Interviewer: The target is a nuclear transport factor 2 family protein from Sphingomonadales, with this sequence: MSEATEVLADLYGAFAAGDGERLGALLGNTHWVEASGGPYGGTYRGFGEVAANVFGPIGNDVGDFSAKPDSIAPVGDDAALALGFYRGTTANGPIEIRFAHLAHVADGAIVRFEQFTDTHQWQQATAS

The starting minibinder is: VSVETLTMREVVEKLVEAAPEMARLNPDHREVNRYYLALAQSVVDGQLDEARALLREMYRRLAELRAAHEEARRRQ

Predicted complex (target, then binder):
């Protein structure tokens, strides 16, 4: 089991638990890329920006939100790739949207994160 | 560059390198997202030959998008 797969798994656990202290430790120096074309698309640096531009807005838009991986594999010595589904309920109905997340890990923290997802489904879900 | 010699890590690196340009040039995000998610599935499944094949298709599609963008710019 690589450090990178364990750290990426930790991210999902910390998010599910609402553990802001652990999220801050994992993402304090991250370079987070939310998929272009989606409602939260952009590049964000550090936990504060990710929380303000990704976690917060998703929480406002999606009730009972979850991001749960169904597989995580190592990529080289310092990265991991996870596949899973976003789930929850929006004003436009329930969602089940596939994601892939690539994380690069150093010193027990996520130094880079890339989201790949169906941004069309996200745009439909969050449309007014 | 020859996709046939890439390791899985290198395939992933090439995906990340291509993503910003594909997102910028691809008005049909569903197509681009399908390439990314299929490639990612190949990676987690350890299917290197499939991952390489998907990367080749993605490069071919990127070349088509670049050509379409250049043509649209000339008609400006």
């Amino acid at each position: 089991m690589s450090e990178a797969t364990e750290v990426l798994a930790d991210l999902y656990g910390a998010f599910a638990a609402g553990d802001g202290e652990r999220l801050g430790a994992l993402l304090g120096n991250t370079h987070w890329v939310e998929a272009s074309g989606g409602p939260y698309g952009g590049t964000y640096r550090g936990f504060g920006e990710v929380a303000a531009n990704v976690f917060g807005p998703i929480g406002n838009d999606v009730g009972d939100f979850s991001a749960k991986p169904d597989s995580i594999a190592p990529v080289g010595d310092d990265a991991a790739l996870a596949l899973g589904f976003y789930r929850g309920t929006t004003a436009n109905g329930p969602i089940e949207i596939r994601f892939a997340h690539l994380a690069h890990v150093a010193d027990g923290a996520i130094v880079r994160f890339e989201q790949f997802t169906d941004t069309h489904q996200w745009q439909q879900a969050t449309a007014s | 560059v020859s996709v046939e010699t890439l390791t899985m890590r290198e395939v992933v690196e090439k995906l990340v390198e291509a993503a910003p340009e594909m997102a910028r040039l691809n008005p049909d995000h569903r197509e681009v997202n399908r390439y990314y998610l299929a490639l990612a599935q190949s990676v987690v499944d350890g299917q290197l030959d499939e991952a390489r094949a998907l990367l080749r298709e993605m490069y071919r599609r990127l070349a088509e998008l670049r050509a379409a963008h250049e043509e649209a710019r000339r008609r400006q």

All structures and outcomes discussed here are computed predictions, plausible but unconfirmed by measurement.

What happens with V16T/L37Y in the binder?

Designer: That mutant ranks far lower than the start. On helix 1, T16 touches the target's F116, whereas valine touches E114. On helix 2, Y37 stays against the target's R98 and F99 but trades leucine's T117 contact for hydrogen bonds to the backbone of R98 and D118. The binder's L15, H29 and R30 also lose contacts, which suggests a shifted fit, though neither mutation can be blamed alone.

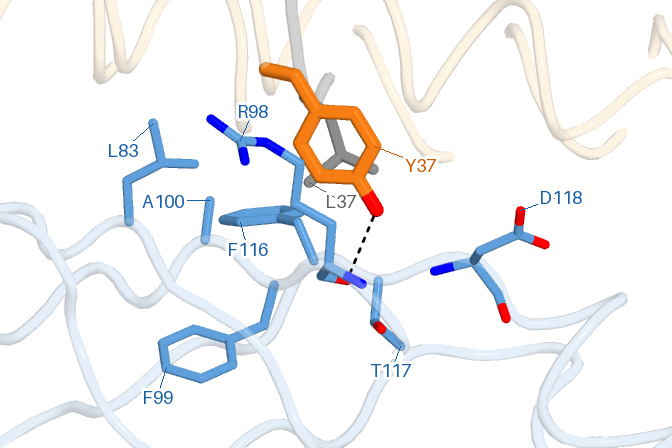
L37Y beside target R98, F99, T117 and D118, with the old side chain gray, the new one orange and target residues blue. Each close-up shows one of several predicted models, with close polar atoms joined by dashes; only those that persist from model to model count as bonds in the text.

Interviewer: What about V44M, on helix 2?

Designer: It is predicted to impair binding. Valine rests on A73 and L83 in the target's strands, and the longer methionine also reaches S71, I72, L81 and A82. Meanwhile the binder's L15 leaves the target's F116, so the added bulk may disturb the fit elsewhere.

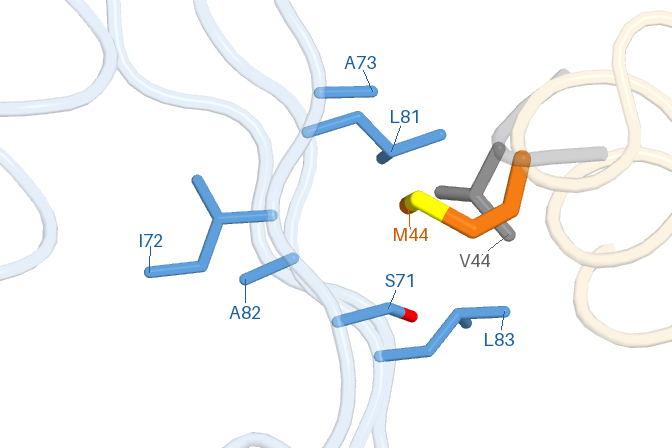
V44M with target S71, I72, A73, L81, A82 and L83.

Interviewer: How does R9E fare?

Designer: It ranks about level with the start, which remains the running best. Reversing this helix 1 charge removes a salt bridge to the target's D78, while glutamate keeps the contact with V75 and adds G76. The salt bridge appears dispensable.

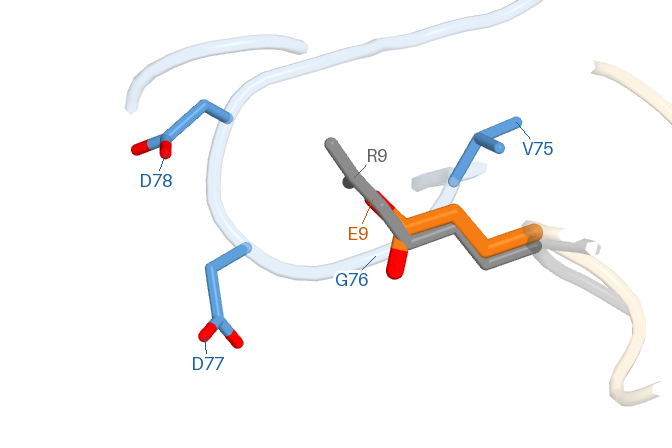
R9E with target V75, G76, D77 and D78.

Interviewer: And Q41N/V43I?

Designer: The pair is expected to reduce affinity sharply. On helix 2, Q41 lies against the target's L83 and hydrogen-bonds to R98, while V43 meets the target's L81. The mutant cannot be placed reliably, so its contacts are unknown. Asparagine might fall short of R98, or isoleucine might crowd L81, but the effects cannot be separated.

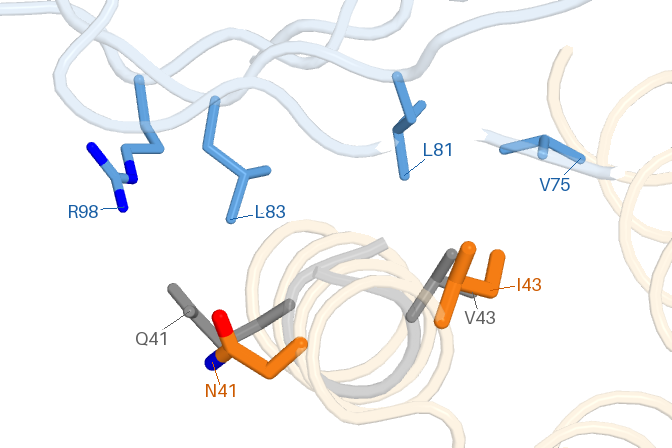
Q41N/V43I with target V75, L81, L83 and R98.

Interviewer: What does A40V do?

Designer: It underperforms badly in silico. The alanine on helix 2 sits against the target's L81, and with valine no dependable bound arrangement emerges. My inference is that the helix lies too close to the target's strands here to admit a larger side chain.

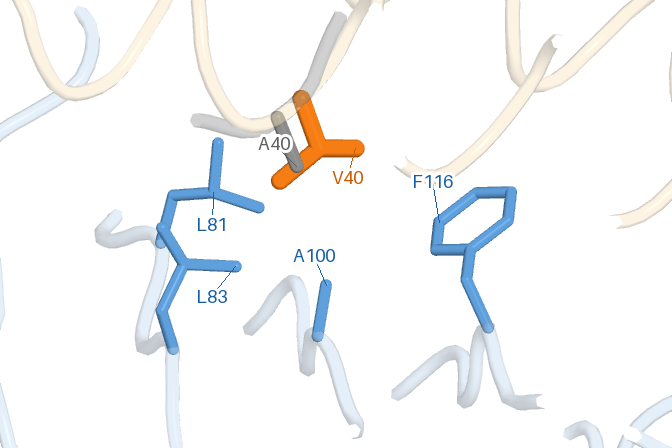
A40V with target L81, L83, A100 and F116.

Interviewer: What comes of V16N?

Designer: Binding is predicted to be severely impaired. Valine leans on the target's E114, whereas asparagine only grazes L102, E114 and F116. An amide that is partly shielded from water without finding a hydrogen-bond partner could account for the cost.

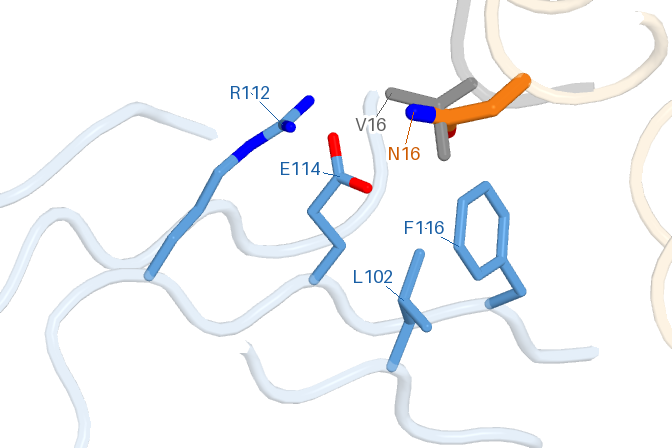
V16N with target L102, R112, E114 and F116.

Interviewer: And R9E/V16S?

Designer: This mutant ranks higher and becomes the running best. E9 again touches the target's V75 and G76 without the D78 salt bridge, and S16 replaces valine's simple contact with a hydrogen bond to the target's E114. Since R9E alone changes little, serine probably supplies the gain, alone or together with E9. Its small hydroxyl seems to meet the carboxylate in a way asparagine's amide does not.

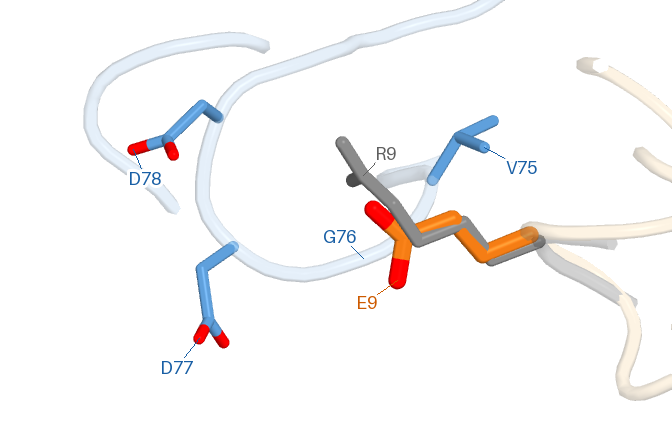
R9E with target V75, G76, D77 and D78.

Interviewer: With those two carried forward, what does L37K do?

Designer: A large drop in affinity is expected. Leucine nestles against the target's R98, F99, A100 and T117, and lysine abandons them for a salt bridge with D118. The binder's N33 and Y36 gain hydrogen bonds, but its H29 loses one and its A40 leaves the target's L81. The new polar links apparently cannot replace leucine's hydrophobic fit.

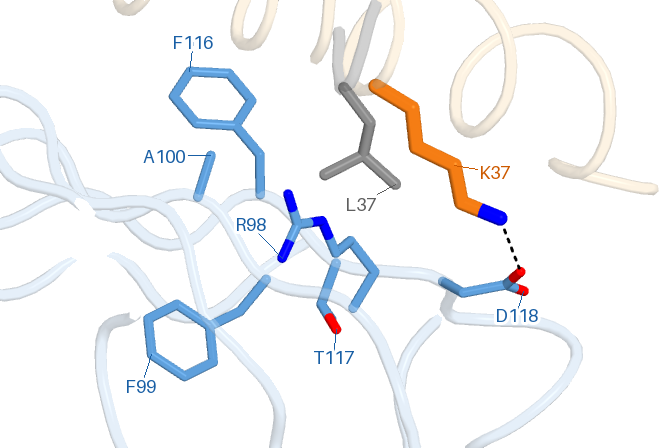
L37K with target R98, F99, A100, T117 and D118.

Interviewer: How about V12I, on helix 1?

Designer: It ranks far below the running best. Valine touches both V75 and L102 of the target, while isoleucine keeps only V75, and the bond from binder S16 to target E114 disappears. One extra carbon may be enough to push the helix out of position.

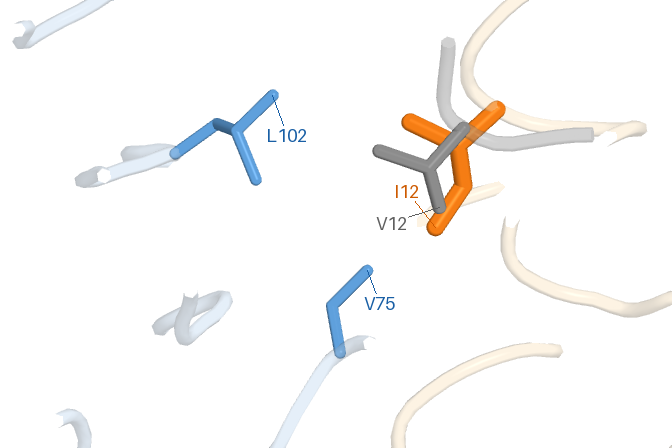
V12I with target V75 and L102.

Interviewer: What is the outcome for N33D, on helix 2?

Designer: It is predicted to improve binding and joins the running best. Asparagine hydrogen-bonds to the target's T117 backbone and T119 side chain, while aspartate bonds to both the backbone and side chain of T119. That residue starts a helix, where an exposed backbone NH often suits a carboxylate. This may outweigh the like charge of the target's D118 nearby, and the loss of hydrogen bonds from binder S16 and H29 to target E114 and the S36 backbone.

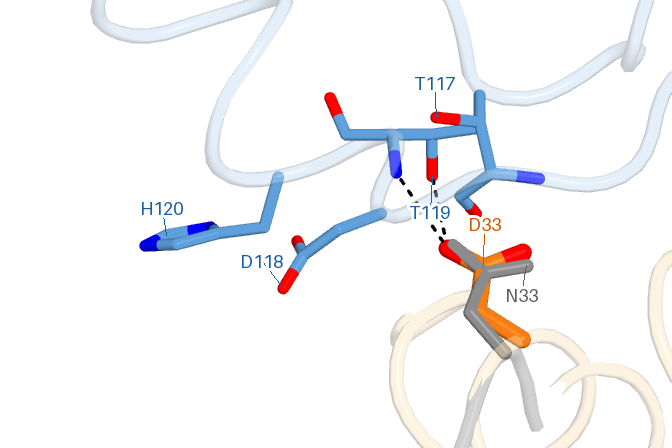
N33D with target T117, D118, T119 and H120.

Interviewer: What if that aspartate changes, in D33V?

Designer: The mutant underperforms in silico. Valine touches the target's T117 and D118 but has no side-chain group to bond with T119. The binder's S16 regains its bond to E114, while L37 and V44 lose contact with the target's T117 and S71, respectively. Relieving the charge repulsion seems not to repay the lost T119 bonds.

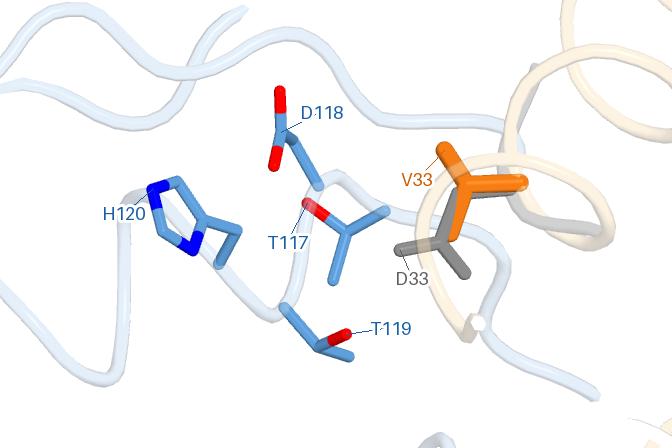
D33V with target T117, D118, T119 and H120.

Interviewer: How does L37K behave with D33 present?

Designer: Here too it ranks far lower. Leucine lies against the target's R98, F99 and T117, and the lysine mutant has no trustworthy placement. Both backgrounds suggest that this patch prefers a nonpolar side chain to a charged one.

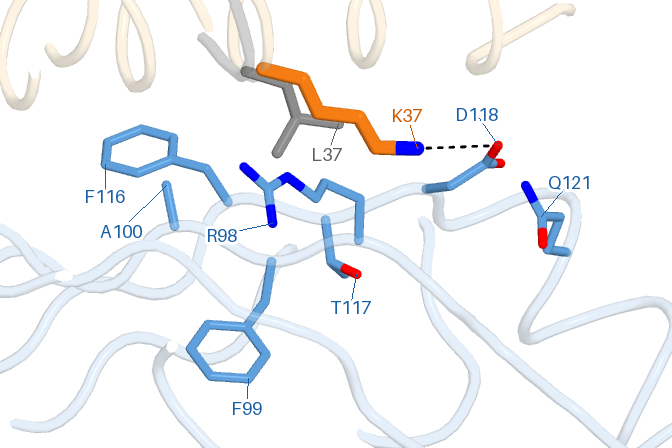
L37K with target R98, F99, T117, D118 and Q121.

Interviewer: And S42A?

Designer: Predicted binding is essentially unchanged, so serine stays. Neither side chain at this helix 2 position makes lasting contact with the target, which probably explains why the hydroxyl matters so little.

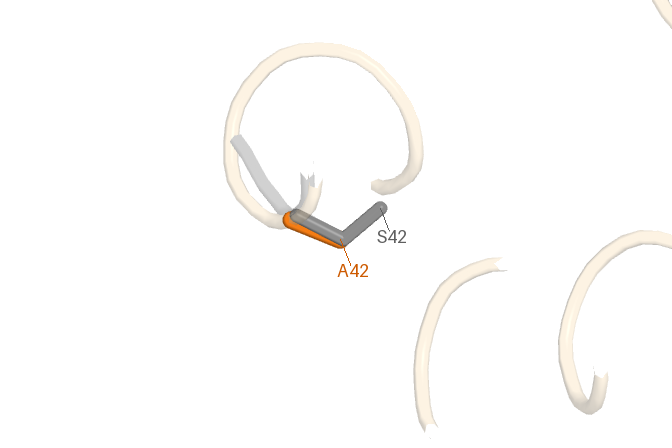
S42A, with no target residue near enough to draw.

Interviewer: What does D33R give?

Designer: It is expected to reduce affinity greatly. Arginine forms a salt bridge with the target's D118 but gives up the hydrogen bonds to T119. The binder's R30 and L37 also part from the target's H120 and T117, respectively. A short hydrogen-bond acceptor appears to suit this spot better than a long side chain of complementary charge.

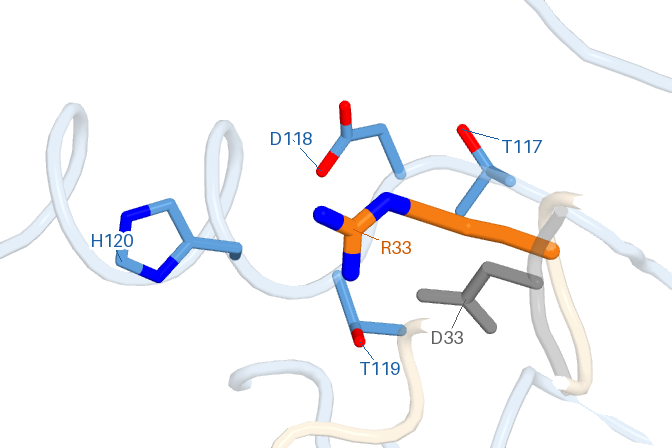
D33R with target T117, D118, T119 and H120.

Interviewer: What about A18V, on helix 1?

Designer: It outperforms the running best in silico and is carried forward. Neither alanine nor valine steadily touches the target, although the bond from binder S16 to target E114 returns. Valine might adjust how the helix sits within the binder, but its own contacts do not explain the gain.

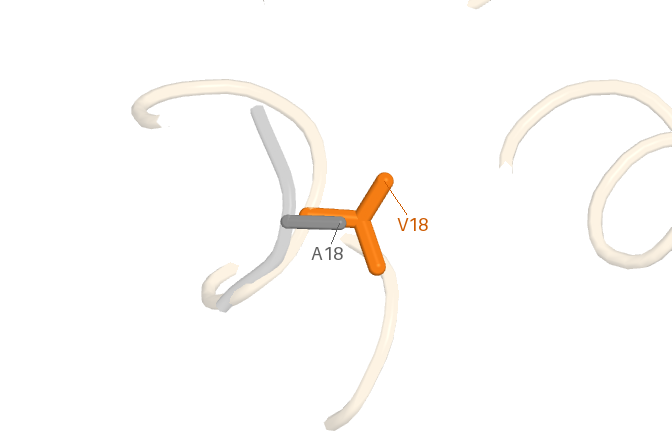
A18V, with no target residue near enough to draw.

Interviewer: How does S16V/D33P compare?

Designer: It ranks lower. V16 touches the target's E114 without a hydrogen bond, and P33 keeps only the contact with target D118, losing the T119 bonds. The binder's L15 and Y36 gain interactions, but its A40 leaves the target's L81 and L83. The missing bonds or proline's strain on the helix could be responsible, and neither mutation is isolated.

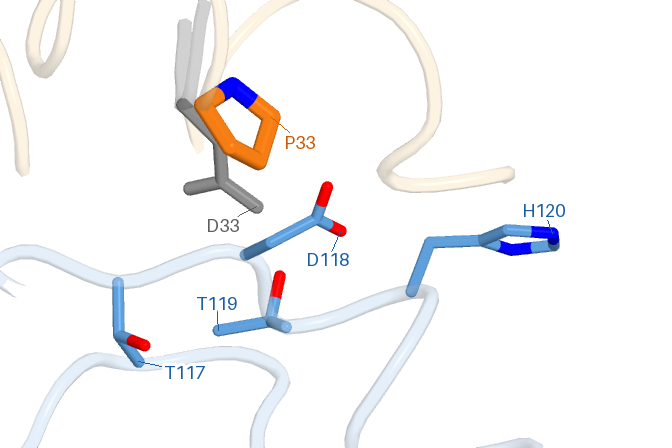
D33P with target T117, D118, T119 and H120.

Interviewer: And R30P?

Designer: This mutation is predicted to impair binding. Proline touches the target's H120 as arginine does, and the binder's L15 gains contact with target F116, so the contacts offer no clear reason. Lacking a backbone NH, proline may unsettle helix 2.

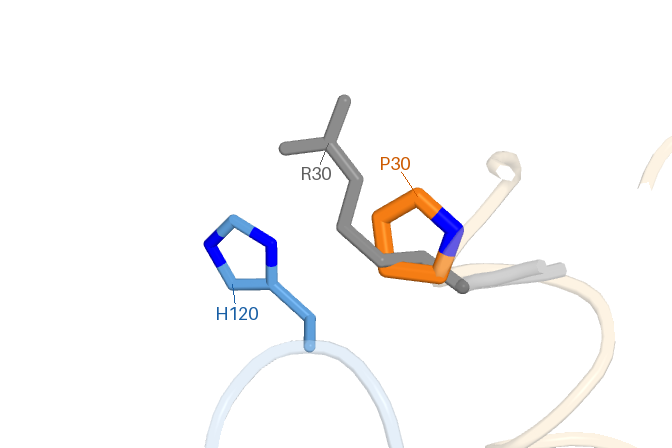
R30P with target H120.

Interviewer: What happens with L37A/A40F?

Designer: The pair ranks far lower, so the running best stays as it is. Leucine at 37 fits against the target's R98, F99, A100 and T117, and alanine at 40 against its L81 and L83, but the mutant's position on the target is too uncertain to assign new contacts. A37 may leave a gap, and the F40 ring may crowd a spot where even valine seems too large, though their separate shares are unknown.

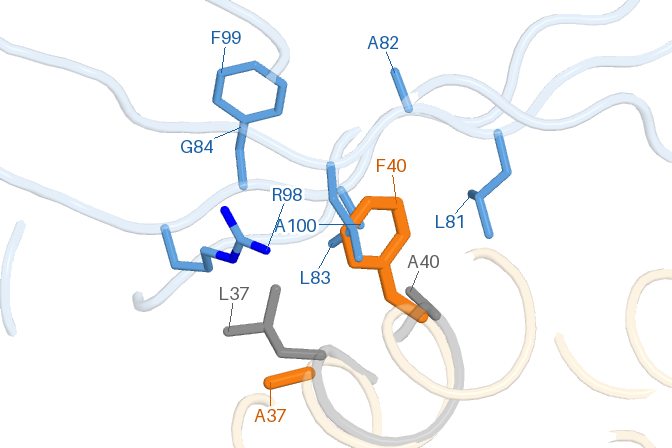
L37A/A40F laid onto the earlier design's pose, with target L81, L83, R98, F99 and A100.

Interviewer: Which design is best overall?

Designer: The one carrying R9E/V16S/A18V/N33D, which ranks far higher than the start and has a confidently predicted interface. Its sequence is: VSVETLTMEEVVEKLSEVAPEMARLNPDHREVDRYYLALAQSVVDGQLDEARALLREMYRRLAELRAAHEEARRRQ

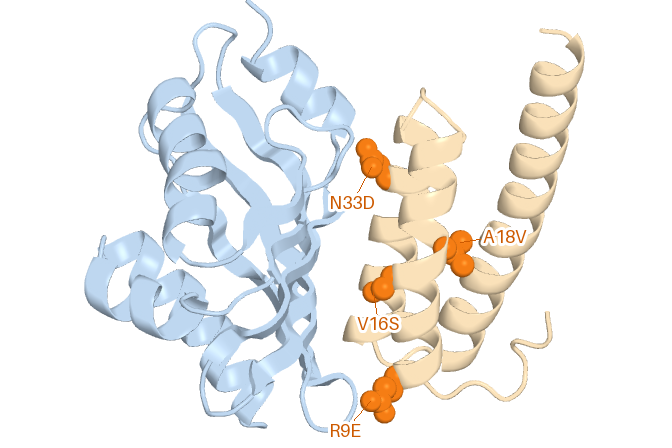
The final complex, with the target pale blue, the binder pale orange and side chains that differ from the start as orange spheres.

Interviewer: What does this target want from a binder?

Designer: The predictions favor a close hydrophobic fit between helix 2 and the target's strands. The binder offers leucine at 37 to target R98, F99, A100 and T117, alanine at 40 to L81 and L83, and valines at 43 and 44 to L81, A73 and L83. Alongside these, the binder's aromatic Y36 covers target F116, and its Q41 hydrogen-bonds to target R98.

They also favor short polar side chains with well-placed partners: aspartate at binder position 33 for target T119, and probably serine at 16 for target E114. The binder's H29 and R30 meet target G37 and H120, and its V12 fits against target V75 and L102. Valine at binder position 18 seems to help indirectly, while 9 accepts either charge and 42 takes serine or alanine.

The predictions argue against extra bulk at binder positions 12, 40 and 44, lysine at 37, asparagine at 16, proline at 30, and valine or arginine at 33. In particular, they disfavor gaining a salt bridge to the target's D118 at the expense of the hydrophobic fit or the hydrogen bonds to T119.